# Mutating a minibinder against a Halobacteriales acyl-CoA thioesterase

On one side of this acyl-CoA thioesterase from Halobacteriales, the exposed edge of a beta sheet runs beside a helix, with aliphatic, aromatic and acidic side chains scattered across both. An 81-residue minibinder covered this surface, pairing its first strand with the sheet and laying its first helix alongside. All structures and changes in binding described here came from computation, and none was measured.

Target sequence: MEEIFENRVRFAETDMQGIVFYGNYLTYQDETVSEYLRRIGYGYATMEAADWDVHVVGVDLDYRGQATFGDVVGNAIRVTAIGDASITYEYAAHRKPETDDEEPELLAEGTLTHVAVDAATGSPTTVPEGFREAVAGFQEEAPDR

Starting binder: SSRLYIRISHGGRSVEFDFPLEGLDREDTQLIARNVADAAAHPDFRALYERFQRLVSRYQSGQLSAEEFRDALRALLRSFH

Folding the sequences together gives this model.
């Protein structure tokens, strides 16, 4: 799974003990999926111009570790399945080590599910074939269709 | 109608939230997901979950506008900090 987005933890993202609030991983995930979509040529502006959008309909996150102020977080995402109107992603966030001798520490992992919608009505719509092709062309492992 | 399913797991505990999405945009769903994730860290997350569900019900019934719903969610989370 490829790292798509990297962020350094800001003070405002942490509690009084300096530990990142769980909710901020949803922000990191959102930034990560936004960047993924942009890289494959389907950023939100491109979707809007083509009269569709995506809405989050599922989040499943398992918090496995903690990050603190000043840590660097590596965010990885890939598409695992594309249904008629659904897109399922696998997401993982790791704390990046300061030295090459250390391994990244898993902070959070799980899935994100989008539904493709008609931009004007908000009703579910078919995921465009061009999107499917773009995902398959970007990733080493093709998603389940 | 679309629904938002959220499952948050930590230390062998999990909470699962299920919200209808009618009238909510992407920013609204992000706000809900963030608040649910933060609430899962609270010792009394079940009581917080029930309060979230009541807010959703009021929104679905038309008692709250989308803006009022967003404000109430933020206020609810702040009450546990």
């Amino acid at each position: 799974m490829e790292e798509i987005f990297e962020n350094r933890v800001r003070f405002a993202e942490t509690d009084m003990q300096g530990i990142v609030f769980y909710g901020n991983y949803l922000t990191y995930q959102d930034e990560t999926v936004s960047e993924y979509l942009r890289r494959i040529g389907y950023g939100y502006a491109t979707m809007e111009a083509a009269d569709w959008d995506v809405h989050v309909v599922g989040v499943d996150l398992d918090y496995r570790g903690q990050a603190t102020f000043g840590d660097v977080v590596g965010n990885a995402i890939r598409v695992t399945a594309i249904g008629d109107a659904s897109i399922t992603y696998e997401y993982a966030a790791h704390r990046k080590p300061e030295t090459d001798d250390e391994e990244p520490e898993l902070l959070a992992e799980g899935t994100l599910t989008h539904v493709a919608v008609d931009a004007a009505t908000g009703s579910p719509t078919t995921v465009p074939e061009g999107f499917r092709e773009a995902v398959a062309g970007f990733q080493e492992e093709a998603p389940d269709r | 109608s679309s629904r938002l399913y959220i499952r948050i797991s930590h230390g062998g505990r999990s909470v699962e939230f299920d919200f209808p999405l009618e009238g909510l945009d992407r920013e609204d769903t992000q706000l809900i997901a963030r608040n649910v994730a933060d609430a899962a860290a609270h010792p009394d997350f079940r009581a917080l979950y029930e309060r979230f569900q009541r807010l959703v019900s009021r929104y679905q019934s038309g008692q709250l506008s989308a803006e009022e719903f967003r404000d109430a969610l933020r206020a609810l989370l702040r009450s546990f900090h």

Each step mutated the current lead, meaning the best design up to that point.

## Step 1: Arg7Leu + Ala33Gly

In the binder's strand, Arg7 made backbone hydrogen bonds to target Val59 and Leu61 and lay against Asp60. In its helix, Ala33 touched target Leu26.

The mutant was predicted to bind worse. It could not be placed reliably on the target, so no contacts explain the result, although glycine generally destabilizes helices.

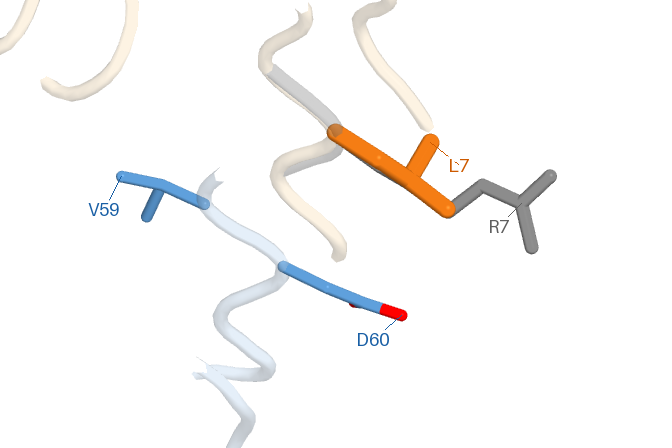
Arg7Leu beside target Val59 and Asp60, with the old side chain in gray, the new one in orange and target residues in blue. In every panel, a dashed line is a polar contact in that particular model; the text follows the consensus of the predictions, so the two can differ.

## Step 2: Gln30Leu + Asp38Ser

Both mutations fell in the binder's helix. Gln30 rested on target Leu26 and hydrogen-bonded to its backbone, while Asp38 bonded to the backbone of target Gly23.

Together they were predicted to improve binding greatly, and this design became the current lead. Leu30 settled against target Leu26 and Asp30, and Ser38 kept the Gly23 bond. Elsewhere, binder Arg7 gained a salt bridge to target Asp60, binder His10 reached target Tyr63, and binder Ala37 shifted from target Tyr22 to Tyr63. Better hydrophobic contact and less negative charge facing an acidic target may both have helped.

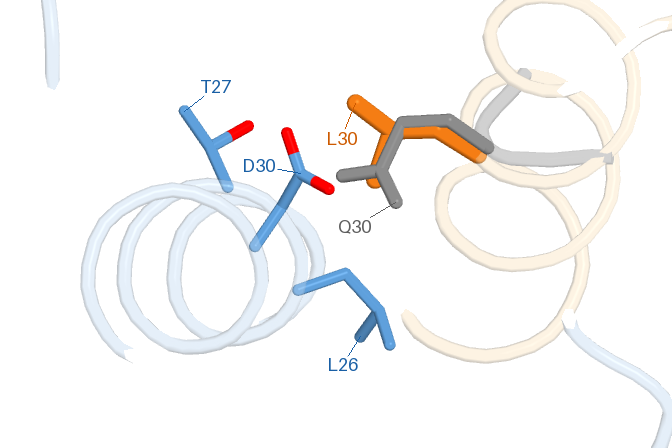
Gln30Leu with target Leu26, Thr27 and Asp30.

## Step 3: Arg7His + Ile8Met

Binder Arg7 now had its salt bridge to target Asp60, and its strand neighbor Ile8 touched target Tyr63.

Replacing both gave a design predicted to bind much worse. His7 kept the backbone pairing but offered Asp60 a hydrogen bond in place of the salt bridge. Met8 spread across target Leu26, Leu61 and Tyr63. That wider contact may have failed to compensate for the lost charge pair.

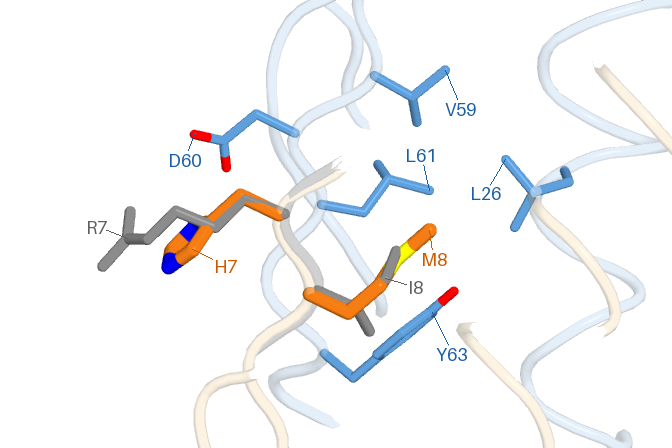
Arg7His + Ile8Met among target Leu26, Val59, Asp60, Leu61 and Tyr63.

## Step 4: Ser38Val + Ala41Ile

Along the binder's helix, Ser38 hydrogen-bonded to the backbone of target Gly23, and Ala41 sat against target Tyr22.

These mutations were predicted to impair binding severely. Ile41 still met Tyr22, but Val38, lacking a hydroxyl, only grazed Gly23. The missing hydrogen bond is a plausible cause, as is placing beta-branched residues, which are bulky near the backbone, in a helix.

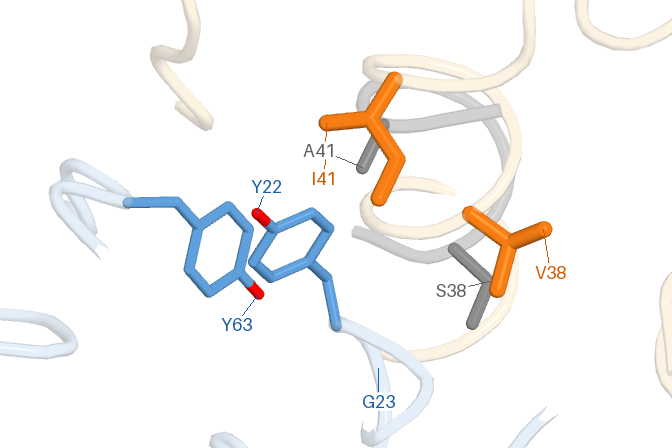
Ser38Val + Ala41Ile near target Tyr22, Gly23 and Tyr63.

## Step 5: Arg7Glu + Ser9Tyr

Binder Arg7 paired with target Asp60. Farther along the strand, Ser9 made backbone bonds to target Leu61 and Tyr63 and touched Asp62.

The variant was predicted to bind far worse. The backbone bonds survived and Tyr9 still touched Asp62, but the salt bridge was gone. Glu7 put a negative charge beside Asp60, probably turning attraction into repulsion, and tyrosine's bulk may have added to the cost.

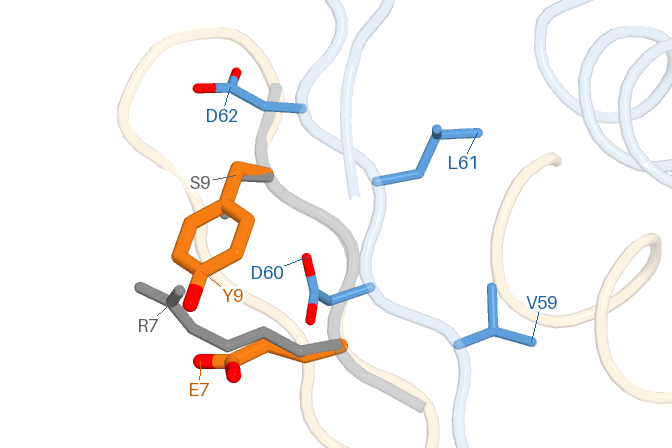
Arg7Glu + Ser9Tyr opposite target Val59, Asp60, Leu61 and Asp62.

## Step 6: Ile6Met + Ile8Ala

Of these isoleucines in the binder's strand, Ile6 only brushed target Val59, whereas Ile8 leaned on target Tyr63.

The pair of mutations was predicted to impair binding. Met6 engaged target Leu26 and Val59, but Ala8 scarcely reached Leu61 and Tyr63, and binder Leu4 lost target Val56 and Val57. The hydrophobic contact surrendered apparently outweighed what was gained.

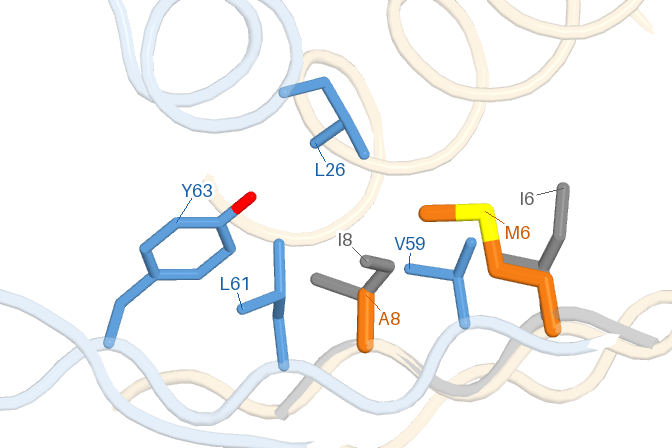
Ile6Met + Ile8Ala with target Leu26, Val59, Leu61 and Tyr63.

## Step 7: Leu21Ile + Leu30Ile

Leu21, in a binder loop, had marginal contact with target Val56 and Val57. Binder Leu30 lay against target Leu26 and Asp30.

With isoleucine at both positions, the design was predicted to bind worse. Ile30 kept the same partners and Ile21 grazed only Val56, so the contacts explain little. Leucine may simply suit the helix better than its beta-branched isomer.

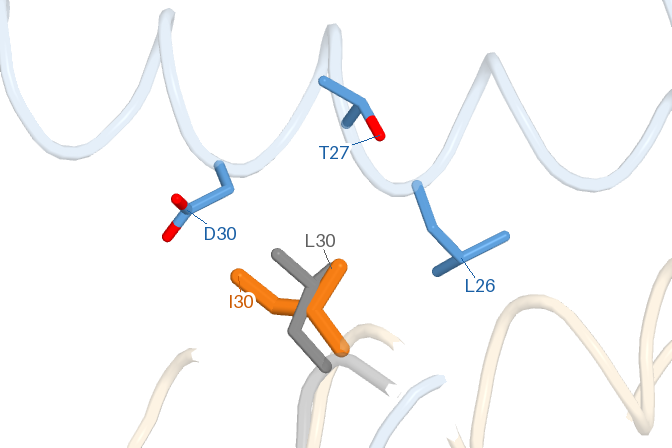
Leu30Ile beside target Leu26, Thr27 and Asp30.

## Step 8: Leu21Asp + Ala37Trp

Binder Leu21 sat at the fringe of target Val56 and Val57, while the small helix residue Ala37 touched target Tyr63.

This combination was predicted to impair binding sharply. No dependable bound arrangement emerged, leaving the cause uncertain. Tryptophan may have been too large for the space, or aspartate unwelcome near the valines.

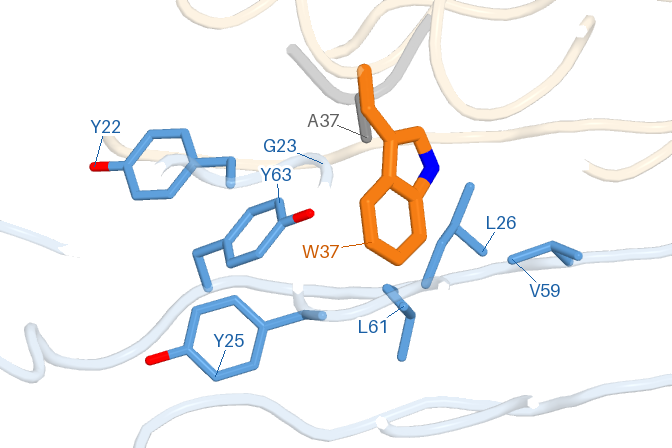
Ala37Trp amid target residues including Tyr22, Tyr25, Leu26 and Tyr63.

## Step 9: Ser2Leu + Arg3Ile

Near the binder's N-terminus, Ser2 made only glancing contact with target Val57 and Val115, as Arg3 did with Val57.

The new design was predicted to bind better and became the current lead, adding these mutations to Gln30Leu + Asp38Ser. Leu2 rested on target His55 and Val57, while Ile3 remained peripheral. Leucine plausibly extended the hydrophobic interface, though isoleucine's preference for strands could also have contributed.

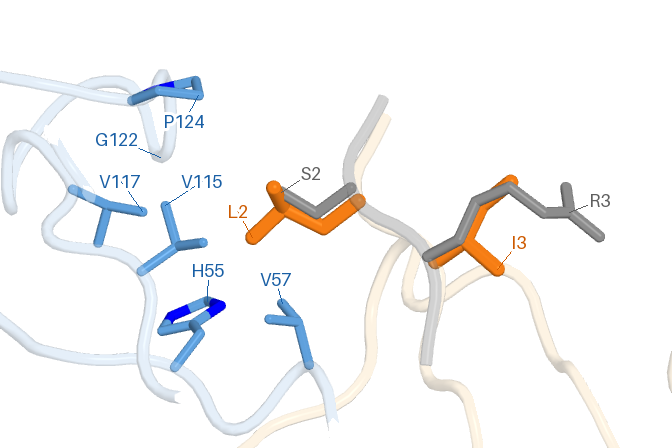
Ser2Leu + Arg3Ile near target residues including His55, Val57, Val115 and Pro124.

## Step 10: Leu30His + Ala41Phe

In the binder's helix, Leu30 contacted target Leu26 and Asp30, and Ala41 contacted target Tyr22.

Putting rings at both sites was predicted to impair binding greatly. His30 touched Leu26 and hydrogen-bonded to target Thr27, and Phe41 stayed on Tyr22. However, binder Ala33 lost Leu26, and binder Ala37 moved from target Tyr63 to Leu26, suggesting that the larger side chains had nudged the helix out of position.

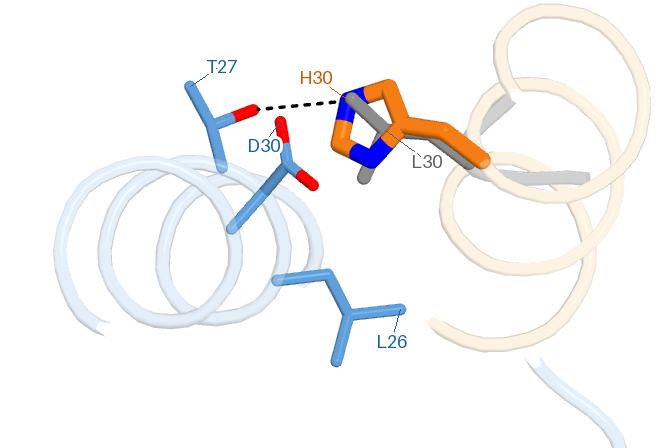
Leu30His with target Leu26, Thr27 and Asp30.

## Step 11: Leu2Val + Arg7Ile

Binder Leu2 covered target His55 and Val57, and binder Arg7 formed the salt bridge to target Asp60.

The resulting design was predicted to bind much worse. The shorter Val2 reached only Val57, and Ile7 maintained the strand pairing but could not complement the charge of Asp60. Either loss could have mattered.

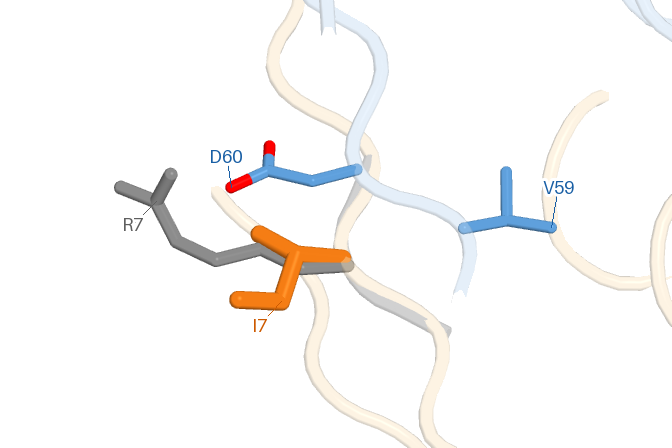
Arg7Ile next to target Val59 and Asp60.

## Step 12: Ser9Thr + Arg34Glu

Binder Ser9 lay beside target Asp62. From the binder's helix, Arg34 hydrogen-bonded to target Asn24 and Thr27 and leaned on Leu26.

Predicted binding was essentially unchanged, and the current lead was retained. Thr9 reproduced serine's contacts, and Glu34 kept Leu26 and the Thr27 bond while losing Asn24. Unless the mutations offset each other, a positive charge at binder position 34 seemed dispensable.

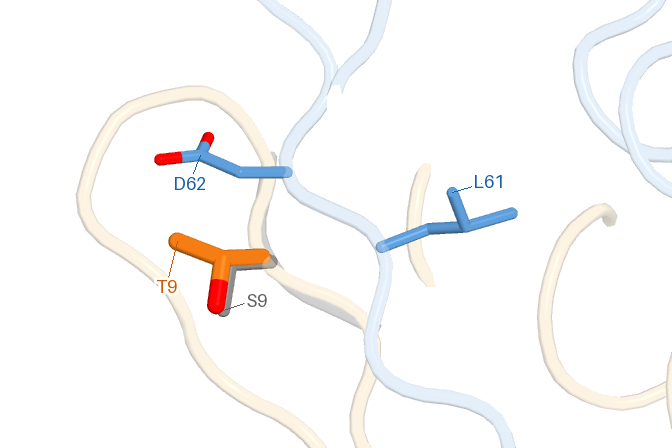
Ser9Thr alongside target Leu61 and Asp62.

## Step 13: Ile3Arg + Ser9Leu

Binder Ile3, which skimmed target Val57, reverted to arginine. Binder Ser9 had paired with target Leu61 and Tyr63 and touched Asp62.

The changes were predicted to impair binding substantially. Both new residues kept their predecessors' contacts, but binder Leu2 lost Val57. The reversion may have unsettled the N-terminus, and leucine may be a poor neighbor for the charged Asp62.

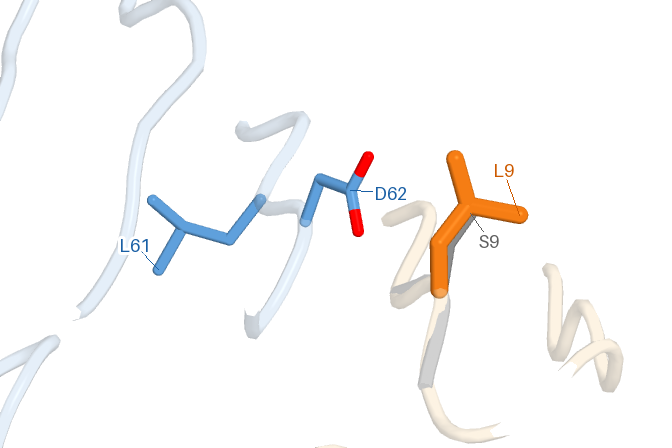
Ser9Leu facing target Leu61 and Asp62.

## Step 14: Tyr5His + Ile6Val

Binder Tyr5 made backbone hydrogen bonds to target Val57 and Val59, and binder Ile6 lightly touched Val59.

This version was predicted to bind about as well as the current lead and was not carried forward. His5 and Val6 had the same contacts as before. The swaps were probably tolerated because this stretch engaged the target mainly through its backbone.

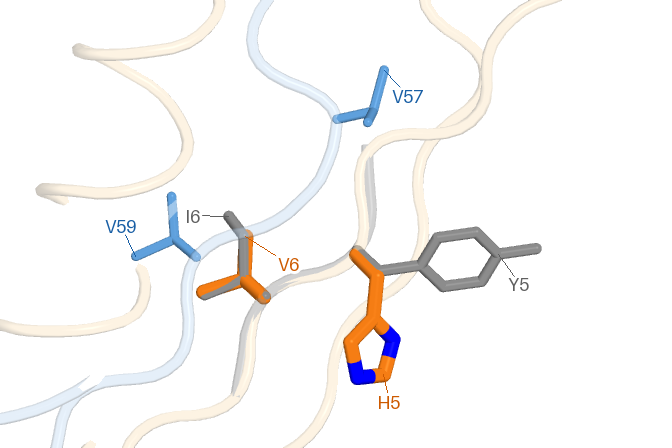
Tyr5His + Ile6Val along target Val57 and Val59.

## Step 15: Ile3Met + Arg7Gln

On the binder's strand, Ile3 hardly reached target Val57, while Arg7 held its charge pair with target Asp60.

The mutant was predicted to bind far worse. Met3 stayed marginal, and Gln7 touched Asp60 without a salt bridge. Binder His10 gained a hydrogen bond to target Tyr22, and binder Arg34 lost target Leu26. A long polar side chain apparently could not substitute for a positive one.

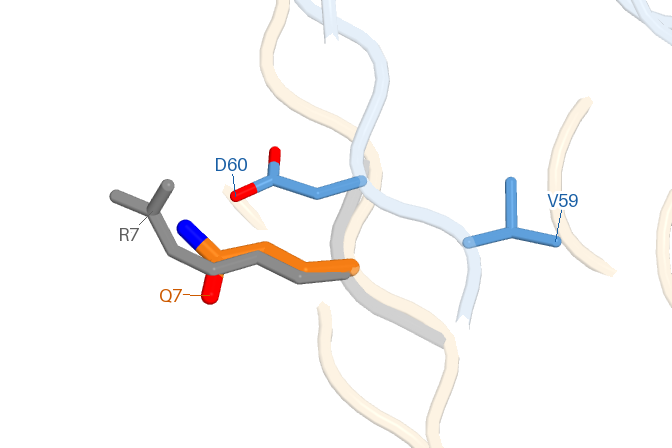
Arg7Gln beside target Val59 and Asp60.

## Step 16: Leu4Met + Leu30Phe

Leu4 in the binder's strand rested on target Val56 and Val57, and Leu30 in its helix on target Leu26 and Asp30.

Exchanging these leucines was predicted to impair binding heavily. Met4 kept both valines, and Phe30 added target Thr27 to its contacts. Binder Ala33 lost Leu26, however, and binder Leu2 left target His55 and Val57 for Pro124. As with histidine, a ring at position 30 may have displaced neighboring contacts.

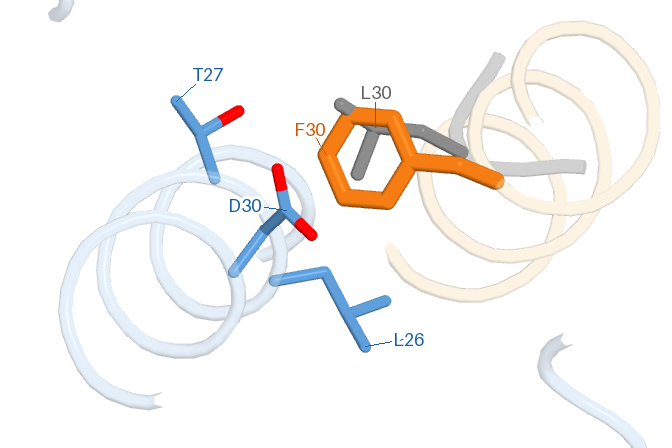
Leu30Phe against target Leu26, Thr27 and Asp30.

## Step 17: Leu21Ile + Ala37Glu

In the current lead, loop residue Leu21 just brushed target Val56, and helix residue Ala37 met target Tyr63.

The altered binder was predicted to bind much worse. Ile21 remained peripheral, while Glu37 hydrogen-bonded to Tyr63 and the backbone of target Leu26. Binder Ala33 lost Leu26, and binder Leu2 lost target Val57. Burying a carboxylate in these largely hydrophobic surroundings probably cost more than the new bonds returned.

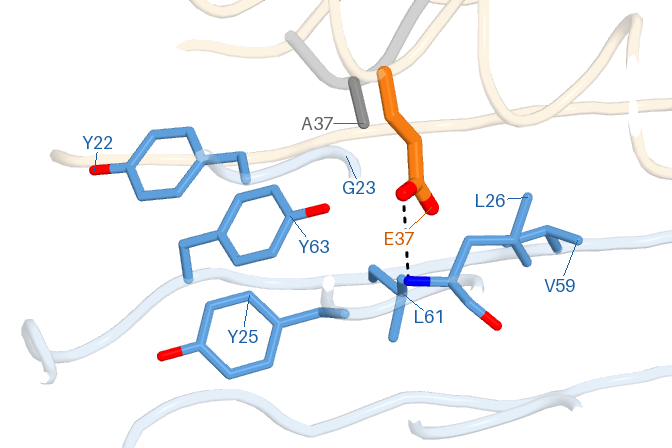
Ala37Glu among target residues including Tyr22, Leu26, Leu61 and Tyr63.

## Step 18: Ile3Val + Arg7Trp

This step shortened binder Ile3, at the edge of target Val57, and replaced binder Arg7, the salt-bridge partner of target Asp60.

It was predicted to impair binding. Val3 stayed at the margin, and Trp7 kept the backbone bonds and lay against Asp60. The missing positive charge was again the likeliest explanation.

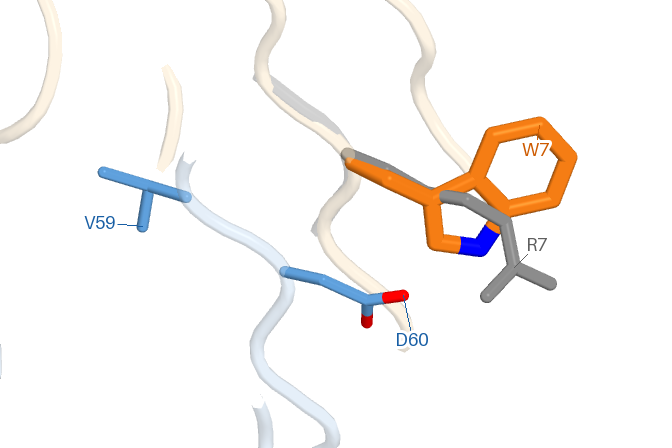
Arg7Trp with target Val59 and Asp60.

## Step 19: Ile3Val + Arg26Asn

Binder Ile3 grazed target Val57. In the binder's helix, Arg26 rested on target Tyr44 and formed a salt bridge with Asp53.

The mutations were predicted to leave binding about the same, so the current lead stood. Val3 behaved like isoleucine, while Asn26 touched target His55 and hydrogen-bonded to the backbone of Val54 and Val56. These bonds may have compensated for losing arginine's contacts and the contact between binder Leu4 and Val56.

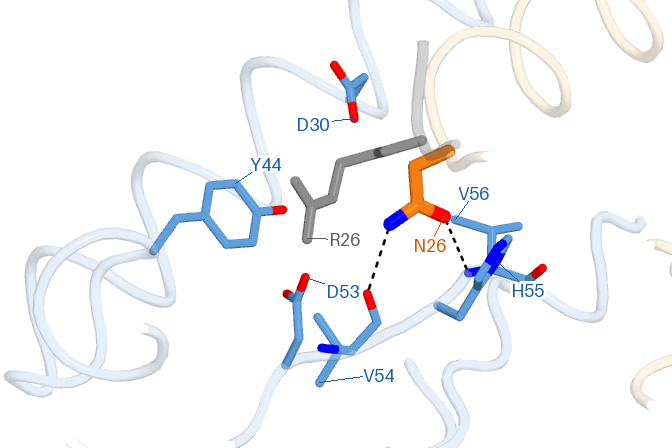
Arg26Asn near target residues including Tyr44, Asp53, Val54, His55 and Val56.

## The final design: Ser2Leu + Arg3Ile + Gln30Leu + Asp38Ser

The best design overall came from step 9. It was predicted to bind far better than the starting binder, and its interface was modelled with confidence.

Final sequence: SLILYIRISHGGRSVEFDFPLEGLDREDTLLIARNVASAAAHPDFRALYERFQRLVSRYQSGQLSAEEFRDALRALLRSFH

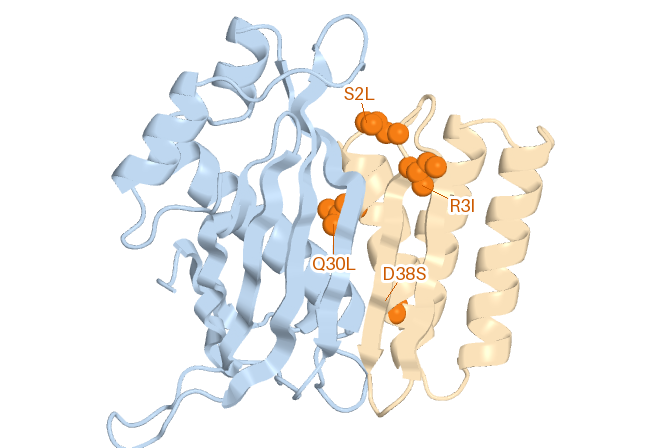
The whole final complex, with the target in pale blue, the binder in pale orange and the side chains that differ from the start as orange spheres.

## What this target wants from a binder

Because mutations always came in pairs, preferences at single positions remain inferences.

Along the target's sheet, the predictions favored a strand paired through the backbone of binder positions 5, 7 and 9. Arginine at 7, opposite target Asp60, was the most consistent preference: every design replacing it was predicted to bind worse. Position 9 suited small polar serine or threonine. Binder Leu2 and Leu4 supplied hydrophobic cover around target Val57, with Ile3 between them, and binder Ile8 and His10 met target Tyr63.

On the binder's helix, the predictions favored leucine at 30 against target Leu26, serine at 38 bonding to the backbone of target Gly23, and alanines at 33, 37 and 41, where the helix approached the target closely. Binder positions 5, 26 and 34 seemed more forgiving, accepting replacements that still made hydrogen bonds.

The predictions argued against rings or beta-branching at binder position 30, bulk or negative charge at 37, large side chains at 9 and 41, and trimming Leu2 or Ile8. Extra contacts alone were a poor guide, since several designs gained them while giving up existing ones and were predicted to bind worse.